Biochemist: The target is phosphinothricin acetyltransferase from Alkalihalobacillus: MMYNIRQMIRSDWNEVKEIYRLGIETGNATFEKEVPSYESFVSNAVLECTLVATDEAGIQGWCKLNKSSNRYVYRGLGEVSTYVHPREKGKGLGDLLVHTLTQTSEENGFWTLSAGIFPENVASIKLHSKHGFEEVGVRKRVGQMQNGQWRDVILFERRSGRVGV

The starting antibody Fv is: VH: EVQLVQSGAEVKKPGSSVKVSCKASGGKKVALTISWVRQAPGQGLEWMGAINIDFEVTNYAQKFQGRVTITADESTSTAYMELSSLRSEDTAVYYCARRMGLTYALAYWGQGTLVTVSS VL: NFMLTQPHSVSESPGKTVTISCTRSSGSIDDSAVQWYQQRPGSAPTTVIYENNKRPSGVPDRFSGSIDSSSNSASLTISGLKTEDEADYYCQSYDNSLNTFVFGGGTKLTVL

All structures and binding effects discussed here are computed, not measured.

Numbering sequentially along each chain, the first change is VH R99H. What happens?

Structural biologist: VH Arg99, in CDR-H3, forms a salt bridge with target Glu48. The mutant is expected to be a far weaker binder than the start. No reliable pose emerges, but histidine, shorter and mostly neutral, probably cannot maintain the bridge.

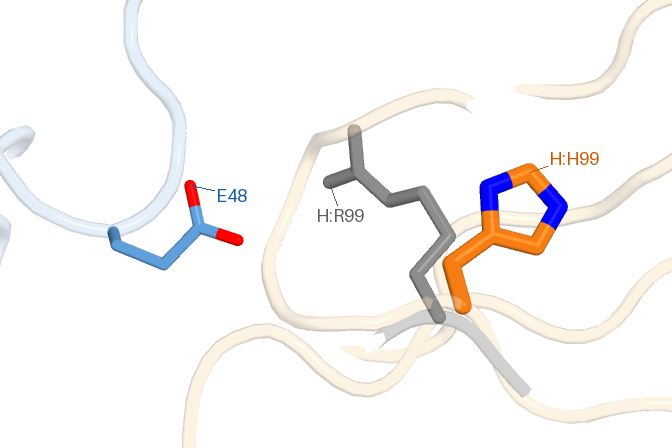
VH R99H overlaid on the earlier pose near target Glu48, with the old side chain gray, the new orange and target residues blue. Here and below, any dashes link polar atoms that lie close in one sampled model; the description keeps to bonds found in a majority of the models.

Biochemist: What about VH N52Y + VL E51D + VL N96D?

Structural biologist: VH Asn52 touches target Leu47, VL Glu51 meets target Tyr72, and VL Asn96 hydrogen-bonds to target Asn70's backbone. A much weaker binder is expected. Its placement is uncertain, and no single change can be blamed.

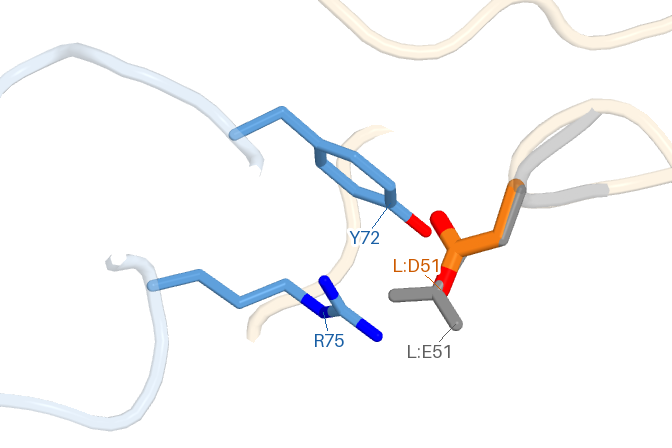
VL E51D overlaid on the earlier pose, with target Tyr72 and Arg75.

Biochemist: And VH A31K, in CDR-H1?

Structural biologist: The alanine lies against target Leu47 and Glu48, its backbone hydrogen-bonding to Gln7. With lysine, predicted binding is far weaker. There is no dependable pose, but the site may be too tight for a long side chain, despite the nearby negative charge.

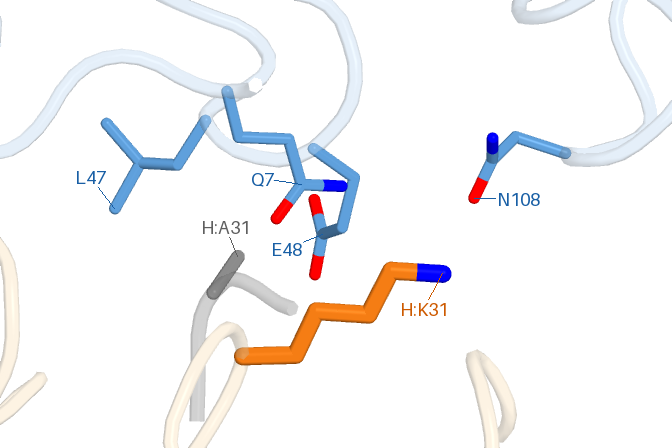
VH A31K with target Gln7, Leu47, Glu48 and Asn108.

Biochemist: How does VL E51Y fare?

Structural biologist: This CDR-L2 glutamate rests against target Tyr72. The mutant is expected to be a much weaker binder. It cannot be placed confidently, so crowding by the new ring is only a guess.

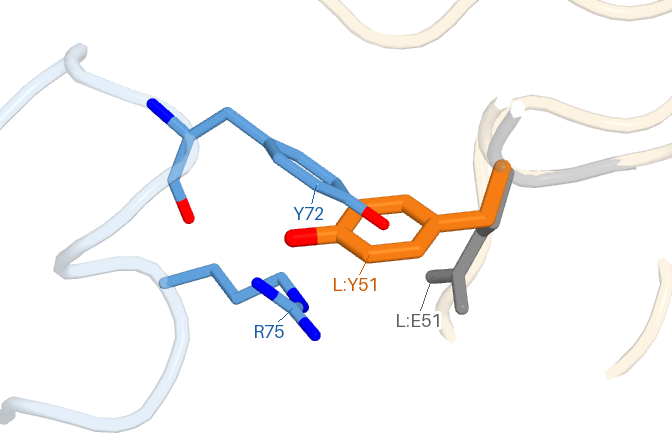
VL E51Y overlaid on the earlier pose, with target Tyr72 and Arg75.

Biochemist: What does VH D54G do?

Structural biologist: VH Asp54, in CDR-H2, touches target Ile9 and makes a backbone-to-backbone hydrogen bond with Arg10. This mutant is expected to be a stronger binder and becomes the best design so far. Glycine keeps the bond but leaves Ile9, while VH Phe55 gains target Val42 and VH Val30 loses target Glu48. Removing a charge from beside a hydrophobic side chain may be what helps.

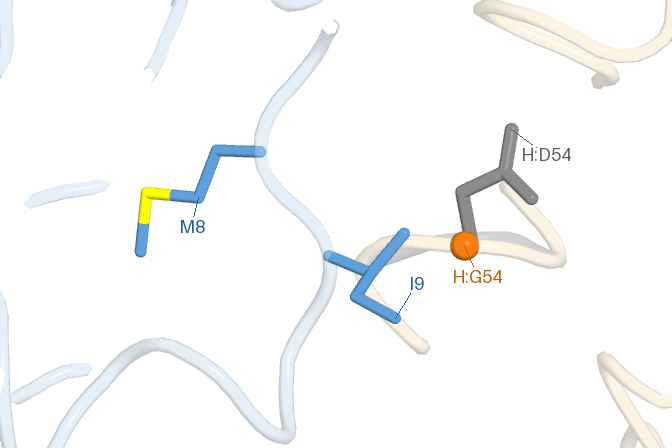
VH D54G with target Met8 and Ile9.

Biochemist: Building on that, what about VH V30T?

Structural biologist: This CDR-H1 valine now contacts target Gln7. Expected binding is about the same, so valine stays. Threonine, similar in size and branching, makes the same contact.

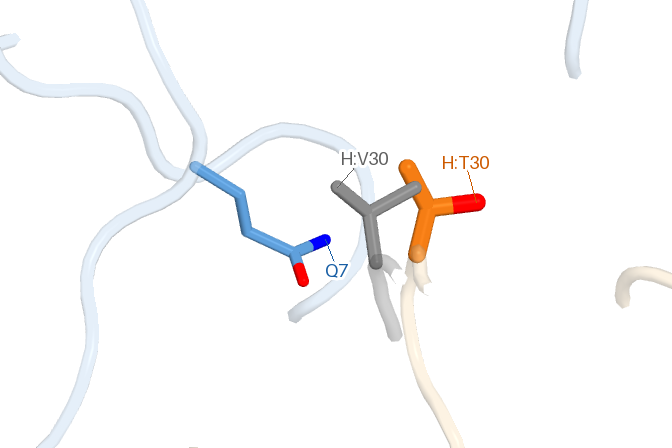
VH V30T with target Gln7.

Biochemist: And VH G54Y + VL N96D + VL L98I?

Structural biologist: VH Gly54 bonds to target Arg10's backbone. In CDR-L3, VL Asn96 bonds to target Asn70's backbone, while VL Leu98 has no consistent partner. The mutant is expected to be a far weaker binder than the best design so far. Tyrosine keeps the Arg10 bond and reaches target Ile9, but VH Phe55 loses target Val42. VL Asp96 still touches Asn70 without the hydrogen bond. Aspartate's side chain cannot donate one, which may contribute.

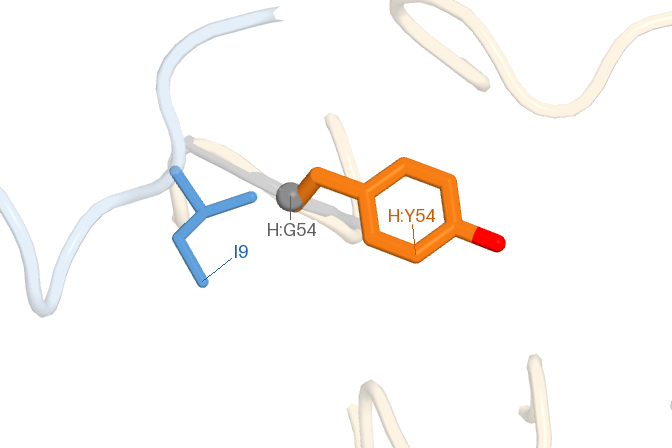
VH G54Y with target Ile9.

Biochemist: What comes of VH V30T + VH R99K + VH L102R?

Structural biologist: The valine touches target Gln7, the arginine pairs with target Glu48, and the CDR-H3 leucine lies against target Glu48 and Asn108. A stronger binder is expected, and all three changes carry forward.

Threonine and lysine preserve their predecessors' contacts. VH Arg102 does too, adding target Phe110 and hydrogen bonds to the backbones of target Arg75 and Asn108. Elsewhere, framework VH Glu74 reaches target Ile9, and VL Glu51 hydrogen-bonds to target Tyr72. Arginine's long reach and multiple donors plausibly help, though its contribution is not isolated.

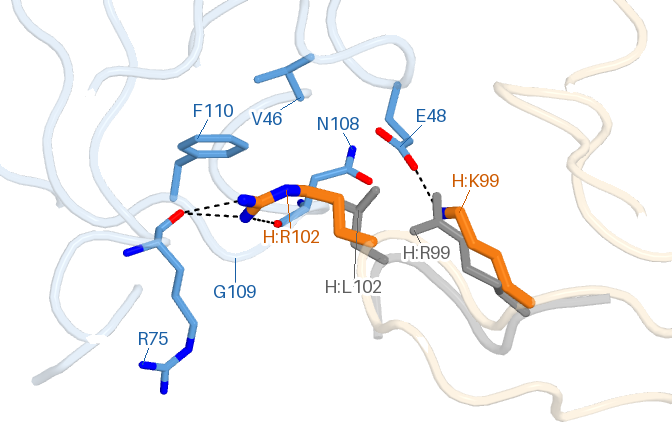
VH L102R + VH R99K with target Glu48, Arg75, Asn108 and Phe110.

Biochemist: From there, what about VH G54F?

Structural biologist: Glycine offers only its backbone bond to target Arg10. The mutant is expected to be a comparable binder, so glycine stays. Phenylalanine keeps the bond and meets target Ile9, but VH Thr30, Phe55 and Glu74 lose target Gln7, Val42 and Ile9, respectively. Gain and losses may cancel.

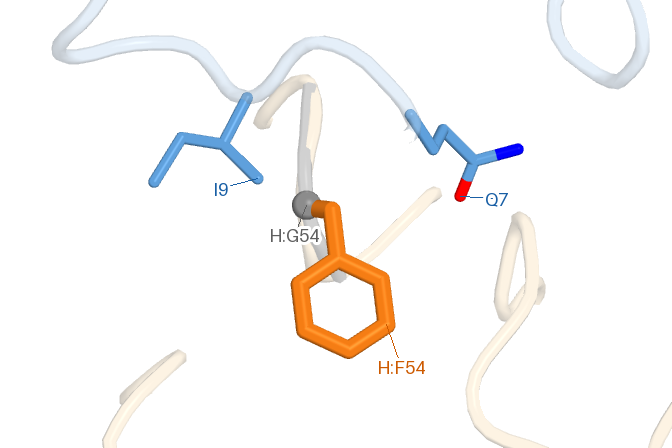
VH G54F with target Gln7 and Ile9.

Biochemist: How about VH F55N + VH R102H + VL S32T?

Structural biologist: VH Phe55 nestles among target Gln7, Met8, Val42, Leu47 and Thr50, its backbone bonding to Tyr38. VH Arg102 bonds to target Arg75 and Asn108, and VL Ser32 grazes target Tyr72. Predicted binding is far weaker. No trustworthy pose results, but losing both the ring's packing and arginine's reach could explain it.

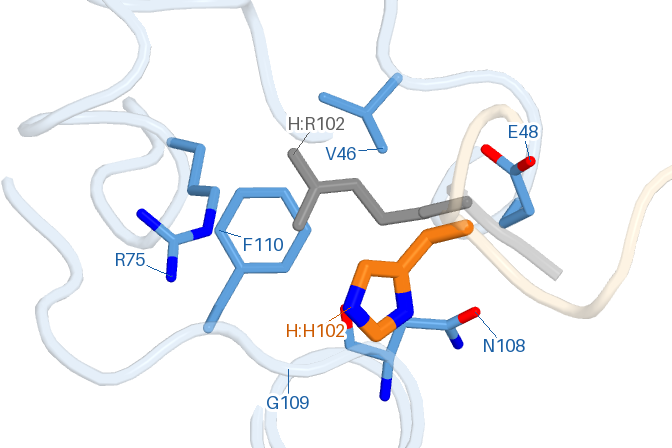
VH R102H overlaid on the earlier pose, with target Glu48, Arg75, Asn108 and Phe110.

Biochemist: And VH G54Y alone?

Structural biologist: Again the glycine bonds only to target Arg10. An equally strong binder, roughly, is expected, and the change is not kept. Tyrosine makes the same trade of contacts as phenylalanine. That points toward the VL changes in the earlier tyrosine mutant, although the background differs.

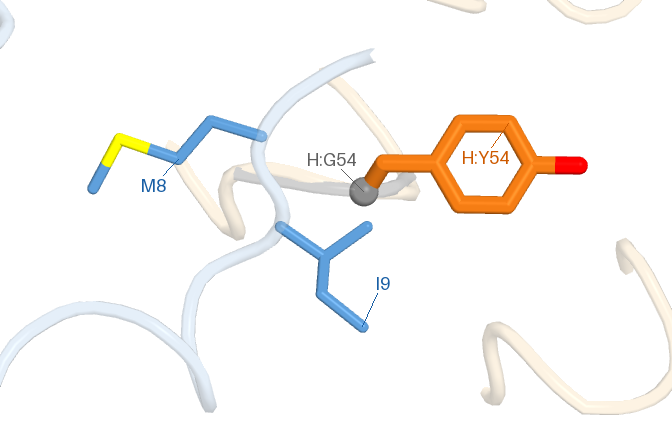
VH G54Y with target Met8 and Ile9.

Biochemist: What happens with VH N52D + VH G54I + VL A33G?

Structural biologist: The old residues contact target Leu47, Arg10 and Tyr72, respectively. This combination is expected to be a much weaker binder. Aspartate stays against Leu47, isoleucine makes the same trade as the aromatic residues, and VL Gly33 hardly reaches Tyr72. A charge beside leucine and the missing alanine methyl are both plausible costs.

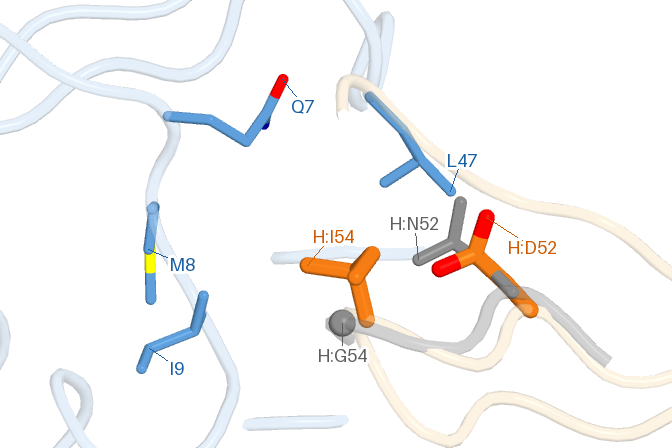
VH G54I + VH N52D with target Gln7, Met8, Ile9 and Leu47.

Biochemist: And VH G54E + VH E56H + VH K99P?

Structural biologist: VH Gly54 and Glu56 both contact target Arg10, and VH Lys99 pairs with target Glu48. The expectation is a far weaker binder. The pose is unresolved, but proline cannot form the salt bridge and may distort CDR-H3, while glutamate returns a negative charge to VH position 54.

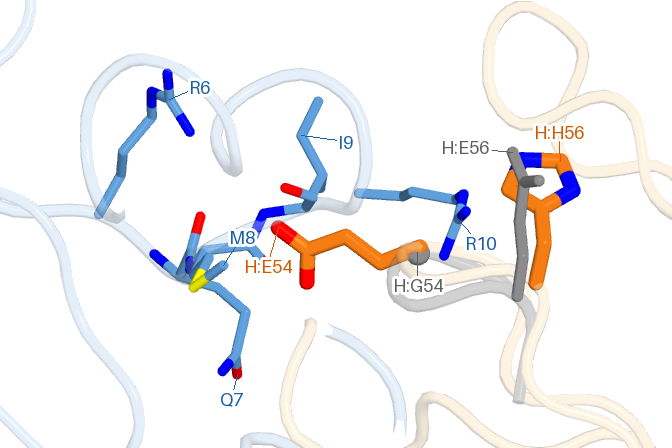
VH G54E + VH E56H overlaid on the earlier pose, with target Arg6 through Arg10.

Biochemist: What about VH K28N?

Structural biologist: This CDR-H1 lysine only brushes target Glu107. Predicted binding is essentially unchanged, so lysine stays. Asparagine finds no lasting contact, and VH Glu74 loses target Ile9, suggesting that neither contact matters much.

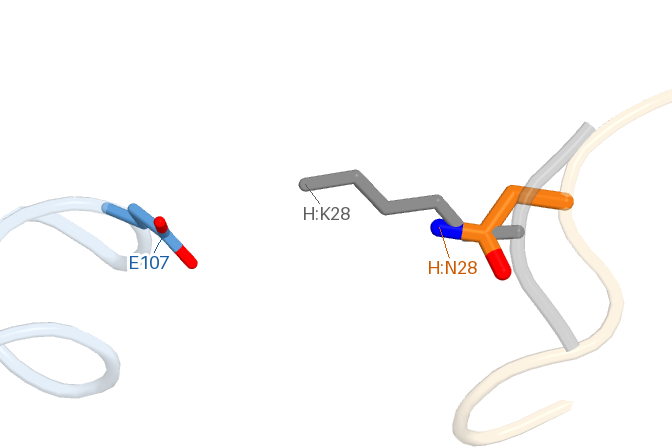
VH K28N with target Glu107.

Biochemist: How does VH E56Q + VH R102E + VL D30F fare?

Structural biologist: VH Glu56 touches target Arg10, VH Arg102 engages target Glu48, Arg75, Asn108 and Phe110, and VL Asp30 skims target Tyr72. The mutant is expected to be a far weaker binder. Glutamine and phenylalanine keep the old contacts, but VH Glu102 retains only a contact with Asn108. Its lost hydrogen bonds and repulsion from Glu48 are likely contributors.

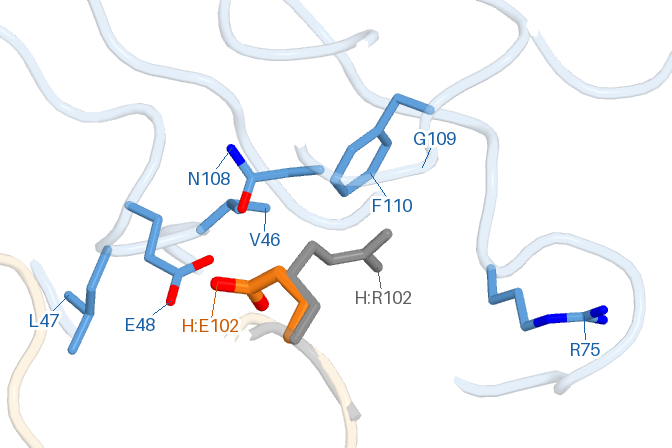
VH R102E with target Glu48, Arg75, Asn108 and Phe110.

Biochemist: And VH T30V + VL D31S + VL A33L?

Structural biologist: VH Thr30 meets target Gln7. In CDR-L1, VL Asp31 grazes target Asn70 and Tyr72, and VL Ala33 sits against that tyrosine. A much weaker binder is expected. Valine keeps Gln7, serine grazes only Tyr72, and leucine still contacts the ring, but VL Glu51 loses its hydrogen bond to it. The bulkier leucine may disturb the fit there.

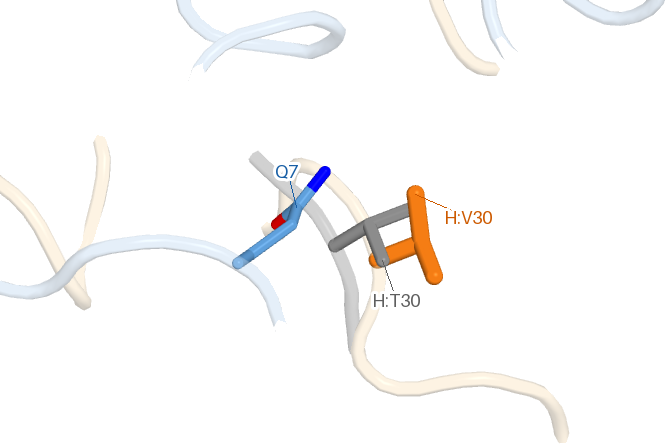
VH T30V with target Gln7.

Biochemist: Which design is best overall?

Structural biologist: It carries VH V30T + VH D54G + VH R99K + VH L102R, has a confidently modelled interface, and is expected to be a far stronger binder than the start: VH: EVQLVQSGAEVKKPGSSVKVSCKASGGKKTALTISWVRQAPGQGLEWMGAINIGFEVTNYAQKFQGRVTITADESTSTAYMELSSLRSEDTAVYYCARKMGRTYALAYWGQGTLVTVSS VL: NFMLTQPHSVSESPGKTVTISCTRSSGSIDDSAVQWYQQRPGSAPTTVIYENNKRPSGVPDRFSGSIDSSSNSASLTISGLKTEDEADYYCQSYDNSLNTFVFGGGTKLTVL

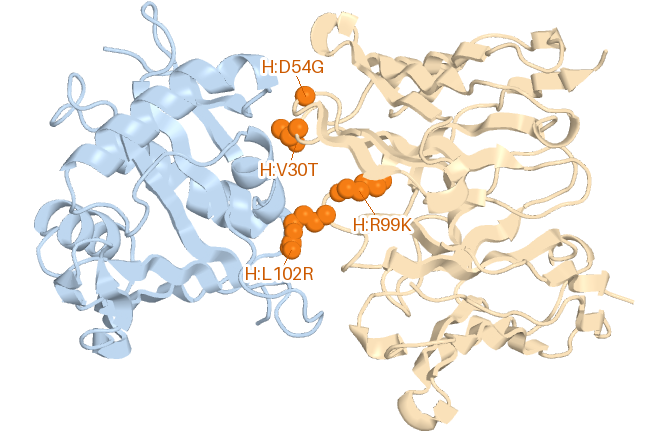
The final complex, with the target pale blue, the binder pale orange and side chains that differ from the start as orange spheres.

Biochemist: So what does this target want from a binder?

Structural biologist: In CDR-H3, the predictions favor lysine or arginine at VH 99 to pair with target Glu48, and VH Arg102 to reach the backbones of target Arg75 and Asn108. In CDR-H2, they favor aromatic VH Phe55 against target Met8, Val42 and Leu47, with neutral VH Asn52 nearby. VH 54 bonds through its backbone, and glycine, phenylalanine and tyrosine serve about equally. Small residues appear to suit VH 31 and VL 33, with VL Glu51 bonding to target Tyr72.

They disfavor histidine at VH 99, lysine at VH 31, aspartate at VH 54 and tyrosine at VL 51. Acidic residues at VH 52, VH 102 and VL 96 also look unfavorable, although that evidence, like the preferences at VH 55 and VL 33, comes only from combined changes.